The site on the ChsH2 C-terminal OB-fold domain-containing protein from Alphaproteobacteria poses a mixed chemical problem. It is built mostly from loops, where cysteines and hydrophobic side chains lie among charged ones, so a binder has to cover nonpolar surface without leaving buried charges unpaired. The binder here is an antibody Fv. Every structure described, and every gain, loss or tie in binding, is a computational estimate rather than a measurement.

Target sequence: MPMAGCFRPMSDWFSKRIGGDGMKAIGDYIAAAYAAGRIAYQHCSGCGQNQIFARDFCVTCLRPEPEWREAGGIGRIVACTTMHRAPTSEWKARLPYAIALVDIAEGLRVMALADSNLCAGDTARLRDQPVHDLPYFEPMVKI

Starting Fv: VH: QVQLVQSGAEVKKPGASVKVSCKAFGYNFLDGAIHWVRQAPGQGLEWVGWIMGSNGKTNYAQKFQGRVTMTRDTSISTAYMELSRLRSDDTAVYYCARGGEDEPGLVIWGQGTMVTVSS VL: DIQMTQSPSSVSASVGDRVTIACRASESVKIYVNWYQQRPGKAPQLLIYAASNLHSGVPSRFSGSGSGTDFTLTINSLQPEDFATYYCQQFRNFPITFGGGTKLEIK

Modelled complex:
Amino acid sequence: MPMAGCFRPMSDWFSKRIGGDGMKAIGDYIAAAYAAGRIAYQHCSGCGQNQIFARDFCVTCLRPEPEWREAGGIGRIVACTTMHRAPTSEWKARLPYAIALVDIAEGLRVMALADSNLCAGDTARLRDQPVHDLPYFEPMVKI
Amino acid sequence: QVQLVQSGAEVKKPGASVKVSCKAFGYNFLDGAIHWVRQAPGQGLEWVGWIMGSNGKTNYAQKFQGRVTMTRDTSISTAYMELSRLRSDDTAVYYCARGGEDEPGLVIWGQGTMVTVSS
Amino acid sequence: DIQMTQSPSSVSASVGDRVTIACRASESVKIYVNWYQQRPGKAPQLLIYAASNLHSGVPSRFSGSGSGTDFTLTINSLQPEDFATYYCQQFRNFPITFGGGTKLEIK
């Protein structure tokens, strides 16, 4: 689903997926990874499936306590859109910015900030440093 | 409307095999696993195993290892469970089921398939 | 394999009663127990997941509690539609295992 030009829905969407009373440690882990420009995901030792929307259990096979892992940072752009409007004054000061849906090598689809020059089909990688405390995808370097 | 629809009742002789189908509607079959659970008449529930829709990986209860084979056909969103070398104590209703979106439980169940094994 | 033992195996109660069903695991399953209701002739339905969380649409008269090895399903103010068989189920380890069931009959 293409994003409708507002950063606030991305932030709220993520918070709703992670938030909750029993999910504090999960939320802290995700936030720490994001602040470092990394993408954390969970791996189920019972079925081998990965999941991006963290839970106390594997949503595929129901085995509890999936393992935390970090993505290697390589992915393919599925969709990208440039935002020219923002939901908050904080993000208005950062316009324009791009948001992408990225299929990462770990078999997961994630949403992240991205270089505005990236297009669907491009190979991209996570920048070593976060942008605005969020993961940021940039083009693969070619010389 | 998420739904699982199973094949009809089967009557088999000991030593035969049975293959039960489970067709999925209203969700992406590639997302998650189909679990199989059986219930002998007047008895409790017994987990048989699961199969992942996306890649066909399976996990079987040890009791059934070597006799059960689970497969799927992604083009018609259907999972199958085949049980071989049937015995009279395999007589049961066989259910397929899957998890919900956010719960670690079996939320969507098929209607069940009665398999009767008698000489 | 982790065995789940339910008690009682059956109970008869009146509308409005409070009913408690127990489930014991053969080893710790932490909070990883679900409860199901099965009405005659129907597939099981999820009631409670992870010991104490109500599944969407389940009436608040149902509640679950416990951790480790001892778990309880409670029905407050029993209603006529609550006659059914109730199963606990652990999901800490494969194979997934169910209790033997508790048949609840309404007088």
């Amino acid at each position: 689903m293409p994003m409708a030009g507002c950063f606030r829905p991305m932030s709220d969407w993520f918070s709703k997926r992670i938030g909750g009373d029993g999910m504090k440690a999960i939320g802290d882990y995700i936030a720490a990874a994001y602040a470092a420009g990394r993408i954390a995901y969970q791996h189920c030792s019972g079925c081998g499936q990965n999941q991006i929307f963290a839970r106390d259990f594997c949503v595929t096979c129901l085995r509890p306590e999936p393992e935390w892992r970090e993505a290697g940072g390589i992915g393919r752009i599925v969709a990208c859109t440039t935002m020219h409007r923002a939901p908050t004054s904080e993000w208005k000061a950062r316009l324009p910015y791009a948001i992408a849906l990225v299929d990462i090598a770990e078999g997961l689809r994630v949403m992240a900030l991205a270089d505005s020059n990236l297009c669907a089909g491009d190979t991209a990688r996570l920048r070593d440093q976060p942008v605005h405390d969020l993961p940021y995808f940039e083009p693969m370097v070619k010389i | 409307q998420v739904q699982l629809v199973q094949s009809g009742a089967e009557v088999k002789k000991p030593g035969a095999s049975v293959k039960v189908s489970c067709k999925a509607f209203g969700y992406n079959f590639l997302d998650g696993a189909i679990h199989w659970v059986r219930q002998a008449p007047g008895q409790g529930l017994e987990w048989v195993g699961w199969i992942m829709g996306s890649n066909g990986k399976t996990n079987y209860a040890q009791k059934f290892q070597g006799r059960v084979t689970m497969t799927r056909d992604t083009s018609i969103s259907t999972a199958y469970m085949e049980l071989s070398r049937l015995r009279s104590d395999d007589t049961a209703v066989y259910y397929c089921a899957r998890g919900g979106e956010d719960e670690p439980g079996l939320v969507i169940w098929g209607q069940g398939t009665m398999v009767t094994v008698s000489s | 394999d982790i065995q789940m033992t339910q008690s009682p195996s059956s109970v008869s109660a009146s509308v409005g009663d409070r009913v408690t069903i127990a489930c014991r695991a053969s080893e710790s399953v932490k909070i990883y127990v679900n409860w199901y209701q099965q009405r005659p002739g129907k597939a099981p339905q999820l009631l409670i997941y992870a010991a104490s969380n109500l599944h969407s649409g389940v009436p608040s008269r149902f509640s679950g509690s416990g951790s480790g090895t001892d778990f309880t399903l409670t029905i407050n103010s029993l209603q006529p539609e609550d006659f059914a068989t109730y199963y606990c189920q652990q999901f800490r380890n494969f194979p997934i295992t169910f209790g033997g069931g508790t048949k609840l009959e309404i007088k």

Binder residues are marked HC (heavy chain) or LC (light chain), and unmarked residues belong to the target. Numbering runs sequentially along each chain rather than by an antibody scheme.

## Design 1

Pairing HC Asp102 to Ser with HC Gly105 to Tyr is worth a look, because it is predicted to impair binding. In the starting CDR-H3, HC Asp102 forms a salt bridge with target Arg55, and HC Gly105 grazes Leu62. The variant cannot be placed reliably, so its contacts are unknown, though a large ring may fit poorly where glycine sits. The starting design remains the running best.

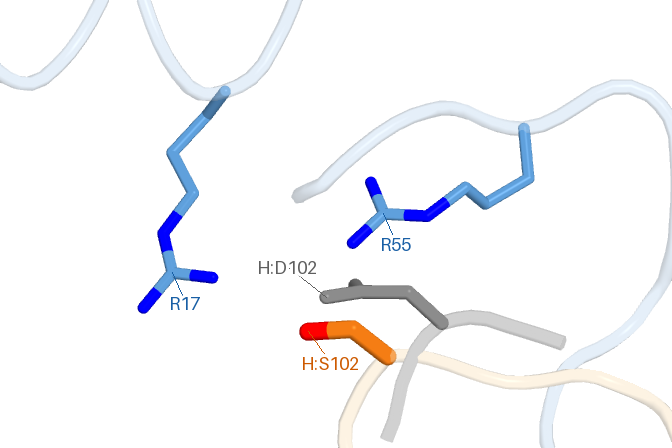
HC Asp102 to Ser is laid onto the earlier pose, with the old side chain gray, the new one orange, and target Arg17 and Arg55 blue. Only one of the repeated predictions is pictured each time, with dashes for its possible hydrogen bonds; the text follows the consensus of the predictions, so the two can differ.

## Design 2

The variant with HC Glu103 to Ile and LC Phe91 to Ile, modelled in complex with the target, is seemingly a stronger binder. In CDR-H3, HC Ile103 brushes Phe57 and Leu62 as the glutamate does, and also just reaches Arg17. In CDR-L3, LC position 91 trades packing against Pro64 for glancing contact with Leu62, Arg63 and Pro64.

These contacts do not explain the gain, although removing a charge beside hydrophobic residues may help. Both swaps carry forward.

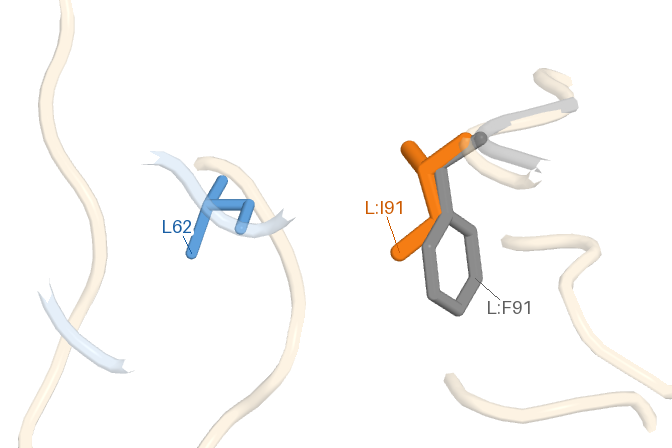
LC Phe91 to Ile is shown by target Leu62, with the old binder laid onto the new pose.

## Design 3

With HC Gly99 to Phe and LC Tyr32 to Arg, the Fv is predicted to be a far weaker binder than the running best. Beforehand, HC Gly99 in CDR-H3 lightly touches Leu62, while LC Tyr32 in CDR-L1 lies against Pro64 and Glu65 and hydrogen-bonds to the latter. No dependable pose emerges afterward. Losing the tyrosine or crowding the glycine site could each be responsible, and neither swap is kept.

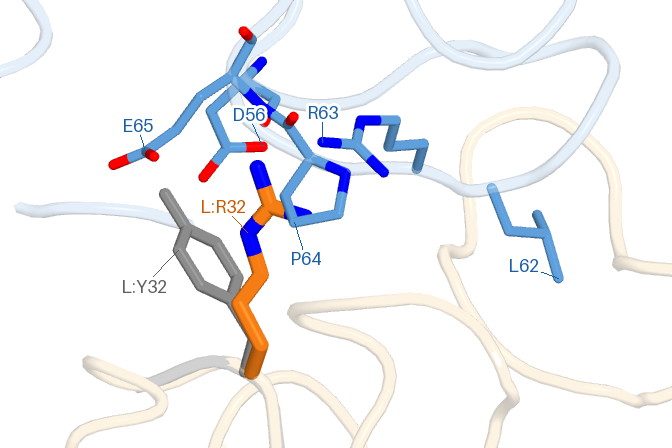
LC Tyr32 to Arg is overlaid on the earlier pose, near target Asp56, Pro64 and Glu65.

## Design 4

With HC Ala33 to Val, HC His35 to Leu and LC Asn93 to Gln, predicted engagement of the target intensifies. In CDR-H1, HC Val33 keeps the backbone-to-backbone hydrogen bond with Thr60 and adds packing against Thr60 and Cys61. HC position 35 loses its faint contact with Cys61 and Leu62, as LC position 93 does with Arg63. Packing against Leu62 passes from HC Leu106 to LC Ile91.

Valine's extra methyl groups plausibly fill a small space, but its contribution is not isolated. All three swaps join the running best.

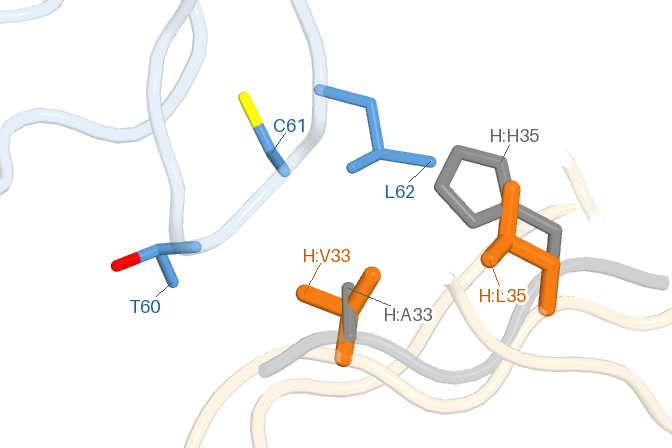
HC Ala33 to Val and HC His35 to Leu appear with target Thr60, Cys61 and Leu62.

## Design 5

Changing LC Ile91 to Tyr and LC Ile96 to Phe seems to help predicted binding. Both sit in CDR-L3. LC position 91 moves its packing from Leu62 to Pro64, and LC Phe96 settles against Leu62 and Arg63, where the isoleucine has no lasting contact. HC Asp102 also gains a salt bridge to Arg17. Together, the larger rings probably cover this target loop more fully, and both are carried forward.

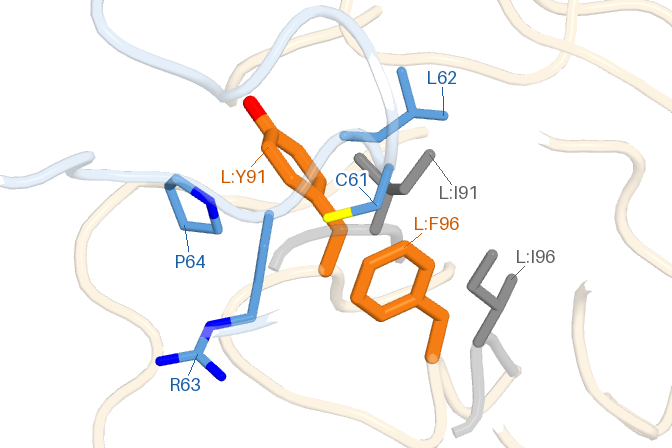
LC Ile91 to Tyr and LC Ile96 to Phe appear with target Cys61, Leu62, Arg63 and Pro64.

## Design 6

Combining LC Lys30 to Arg with LC Tyr91 to Val merits a look, because it hardly moves predicted binding. In CDR-L1, LC Arg30 preserves the salt bridge to Glu65 but not the lysine's packing there. LC Val91 gives up close contact with Pro64 and only skims Leu62, Arg63 and Pro64, which suggests that a ring is dispensable at this position. The running best is unchanged.

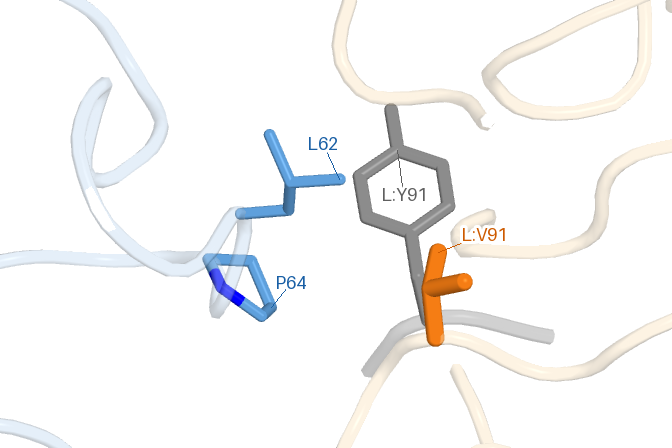
LC Tyr91 to Val is shown with target Leu62 and Pro64.

## Design 7

Modelled on the target, the variant with HC Val33 to Ser and LC Phe94 to Glu appears to be a much weaker binder. HC Ser33 retains the backbone hydrogen bond and adds another to the Thr60 backbone, but loses the packing against Thr60 and Cys61. In CDR-L3, LC Phe94 covers Gly46, Cys61 and Arg63, whereas glutamate offers only a salt bridge to Arg63. LC Phe96 also loses its packing with Arg63, while HC Lys57 gains some with Cys47.

The new polar bonds apparently cannot repay the lost nonpolar contact. Both swaps are dropped.

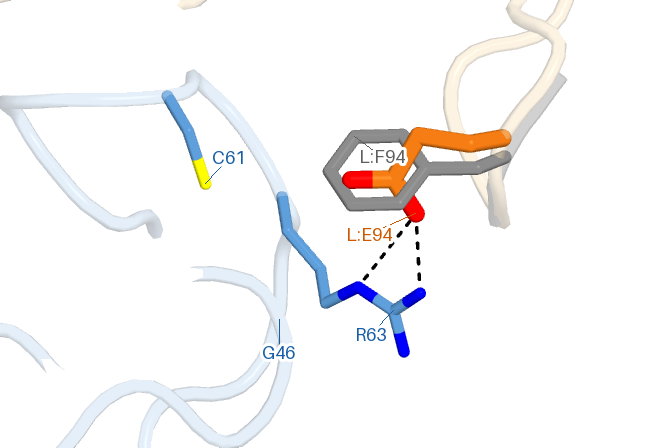
LC Phe94 to Glu is shown with target Gly46, Cys61 and Arg63.

## Design 8

The variant carrying HC Trp50 to Ile and LC Tyr32 to Asn is computed to be a far weaker binder than the running best. In CDR-H2, HC Trp50 spans Cys47 and Cys61, but isoleucine reaches only Cys61. LC Asn32 still meets Pro64 but loses both packing and hydrogen bonding with Glu65.

The pose shifts: HC Val33 leaves Thr60 and Cys61 for Leu62, breaking its backbone hydrogen bond, and HC Met52 picks up Cys61. One or both aromatic rings may therefore help hold the Fv in register. Neither swap is kept.

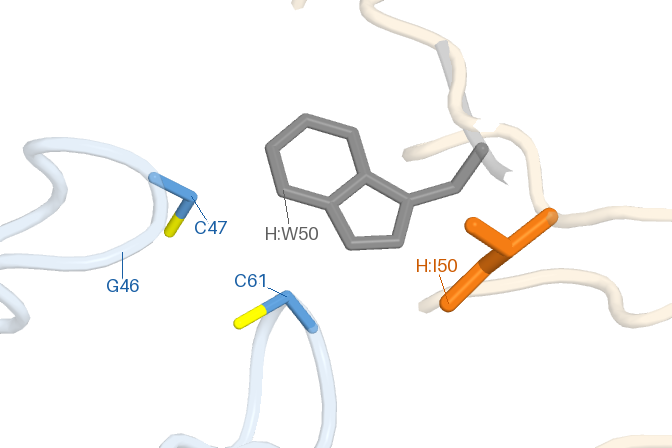
HC Trp50 to Ile is shown with target Gly46, Cys47 and Cys61.

## Design 9

With HC Gly105 to Ala and LC Tyr32 to Lys, modelled engagement of the target wanes sharply. HC Ala105 grazes Leu62 much as glycine does. LC Lys32 abandons Pro64 and Glu65 for Asp56, forming a salt bridge and a hydrogen bond to its backbone. HC Lys57 gains packing with Cys47, but LC Lys30 loses it with Glu65, LC Tyr91 loses it with Pro64, and the HC Asp102 bridge to Arg17 breaks.

A new charge pair seems a poor substitute for the tyrosine's flat face, though the alanine may also cost something. The running best stands.

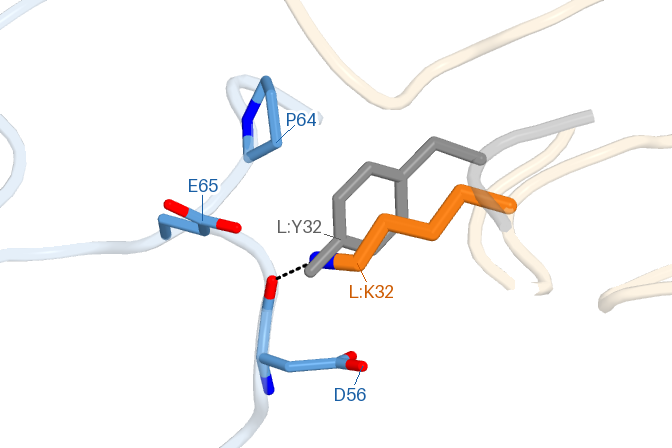
LC Tyr32 to Lys is shown with target Asp56, Pro64 and Glu65.

## Design 10

Changing HC Ile103 to Glu and HC Pro104 to Phe seems to hurt predicted binding badly. HC position 103 keeps a slight touch on Phe57 and loses that on Leu62. HC Phe104 rests against both, where proline meets only Phe57, so the contacts alone do not account for the drop. Proline's rigidity may shape CDR-H3, and glutamate may again be unwelcome beside hydrophobic surface. Neither swap carries forward.

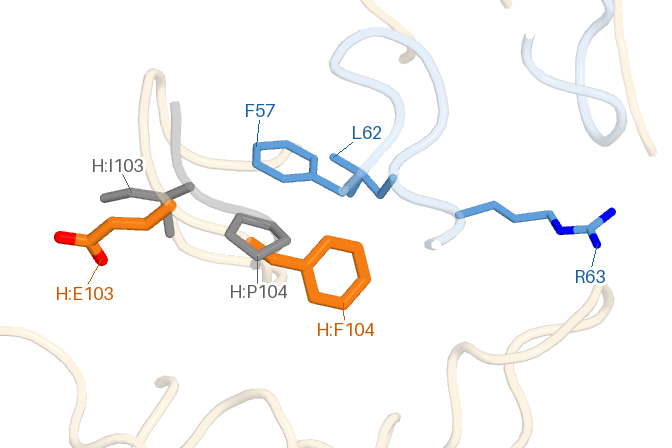
HC Pro104 to Phe and HC Ile103 to Glu appear with target Phe57, Leu62 and Arg63.

## Design 11

The set of HC Val33 to Leu, HC Asp102 to Ser and LC Arg92 to Lys deserves a look, because it impairs computed binding. HC Leu33 still lies against Thr60 and Cys61 but lacks the backbone hydrogen bond, perhaps because its longer side chain holds the loops apart. HC Ser102 loses the bridges to Arg17 and Arg55 and merely brushes Phe57. LC position 92 in CDR-L3 skims Arg63 and Pro64 either way, and HC Trp50 loses its packing with Cys61. All three swaps are set aside.

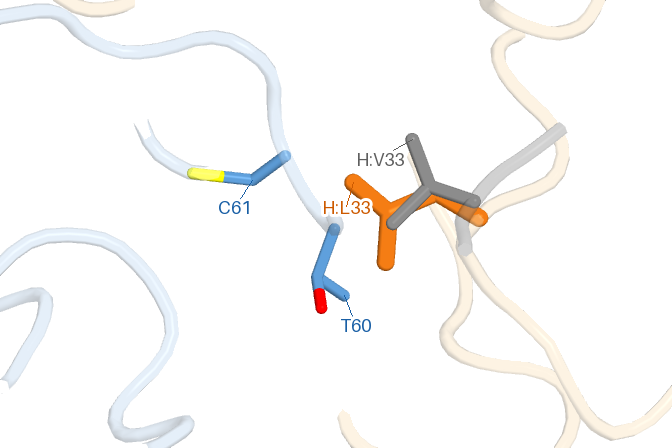
HC Val33 to Leu is shown with target Thr60 and Cys61.

## Design 12

The variant with HC Val33 to Asp, HC Leu35 to Pro and LC Tyr32 to Arg, modelled with the target, is seemingly a far weaker binder. It replaces the residues that hold Thr60 and Cys61 (HC Val33) and Pro64 and Glu65 (LC Tyr32). HC Leu35 has no stable target contact, but proline could distort the backbone there. Without a trustworthy pose, these causes remain conjecture. The running best stays.

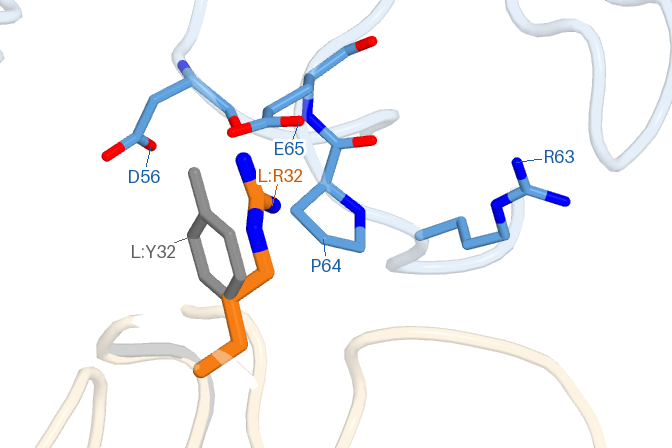
LC Tyr32 to Arg is overlaid on the earlier pose, with target Asp56, Arg63, Pro64 and Glu65.

## Design 13

The variant with HC Lys57 to Thr and HC Asp102 to Glu is about level with the running best in predicted binding. HC Glu102 keeps the salt bridges to Arg17 and Arg55, whose flexibility probably accommodates the longer acid. In CDR-H2, HC Thr57 loses the lysine's hydrogen bond to the Cys47 backbone, and HC Trp50 no longer presses on Cys61, at little apparent net cost. The swaps are not retained.

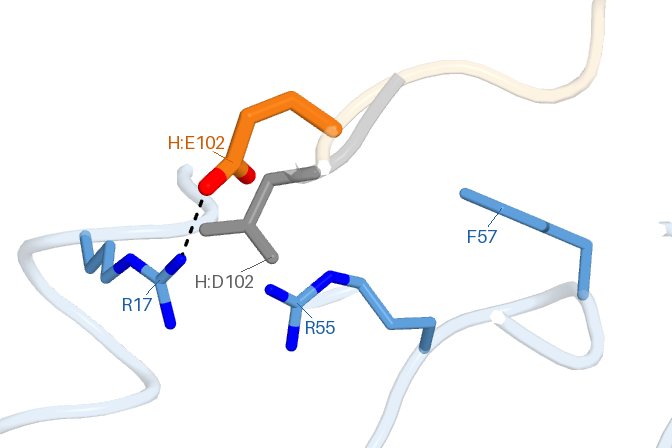
HC Asp102 to Glu is shown with target Arg17, Arg55 and Phe57.

## Design 14

With HC Ser54 to Lys, HC Asp102 to Gly and HC Ile103 to Gln, predicted engagement persists essentially unchanged. HC Lys54 in CDR-H2 just reaches Gln49, where serine makes no steady contact. HC Gly102 loses both salt bridges and only grazes Arg55 and Phe57, while HC Gln103 brushes Phe57 but no longer Leu62. Either the bridges contribute little, or the accompanying changes compensate. The running best is again unchanged.

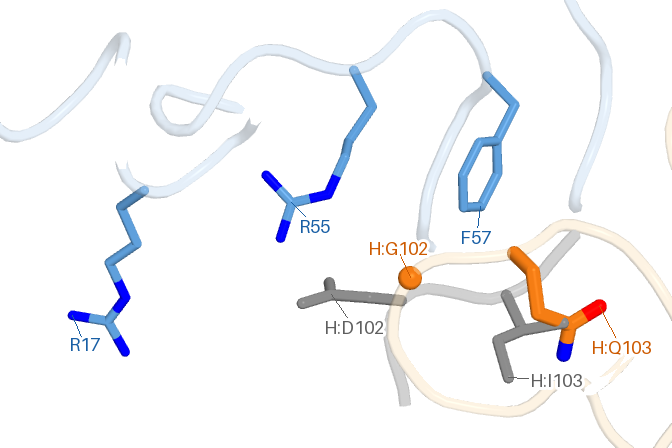
HC Asp102 to Gly and HC Ile103 to Gln appear with target Arg17, Arg55 and Phe57.

## What the target wants

Design 5 is the best overall, with far stronger predicted binding than the start and an interface modelled with moderate confidence. It carries HC Val33, HC Leu35, HC Ile103, LC Tyr91, LC Gln93 and LC Phe96.

Final Fv: VH: QVQLVQSGAEVKKPGASVKVSCKAFGYNFLDGVILWVRQAPGQGLEWVGWIMGSNGKTNYAQKFQGRVTMTRDTSISTAYMELSRLRSDDTAVYYCARGGEDIPGLVIWGQGTMVTVSS VL: DIQMTQSPSSVSASVGDRVTIACRASESVKIYVNWYQQRPGKAPQLLIYAASNLHSGVPSRFSGSGSGTDFTLTINSLQPEDFATYYCQQYRQFPFTFGGGTKLEIK

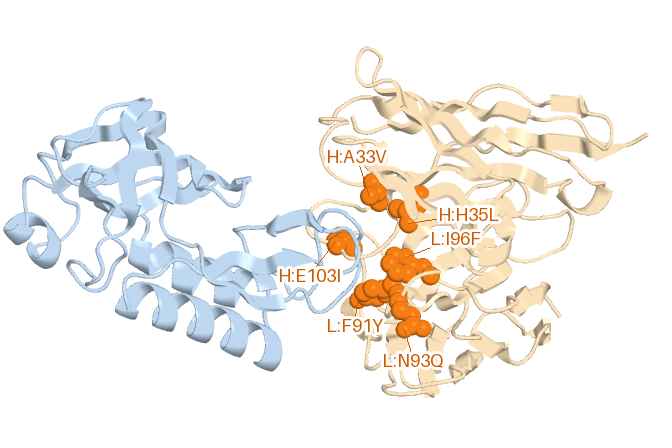
The final complex shows the target in pale blue and the Fv in pale orange, with side chains that differ from the start as orange spheres.

The predictions favor close, largely nonpolar cover of the target loop from Thr60 to Glu65, although every design combines swaps, so individual preferences are inferred. On the light chain, that means LC Tyr32 to meet Pro64 and hydrogen-bond to Glu65, with aromatic LC Phe94 and LC Phe96 around Cys61, Leu62 and Arg63. On the heavy chain, it means compact HC Val33, which packs while keeping its backbone bond to Thr60, broad HC Trp50 across Cys47 and Cys61, and HC Pro104 against Phe57, with an uncharged residue at HC position 103.

There is more latitude elsewhere. LC position 30 pairs with Glu65 as lysine or arginine, and LC position 91 accepts tyrosine or valine. HC position 102 tolerates either acid and, in one combination, glycine, though both designs with serine there fare worse. The predictions argue against replacing LC Tyr32, enlarging the CDR-H3 glycines, or trading aromatic packing for a new salt bridge.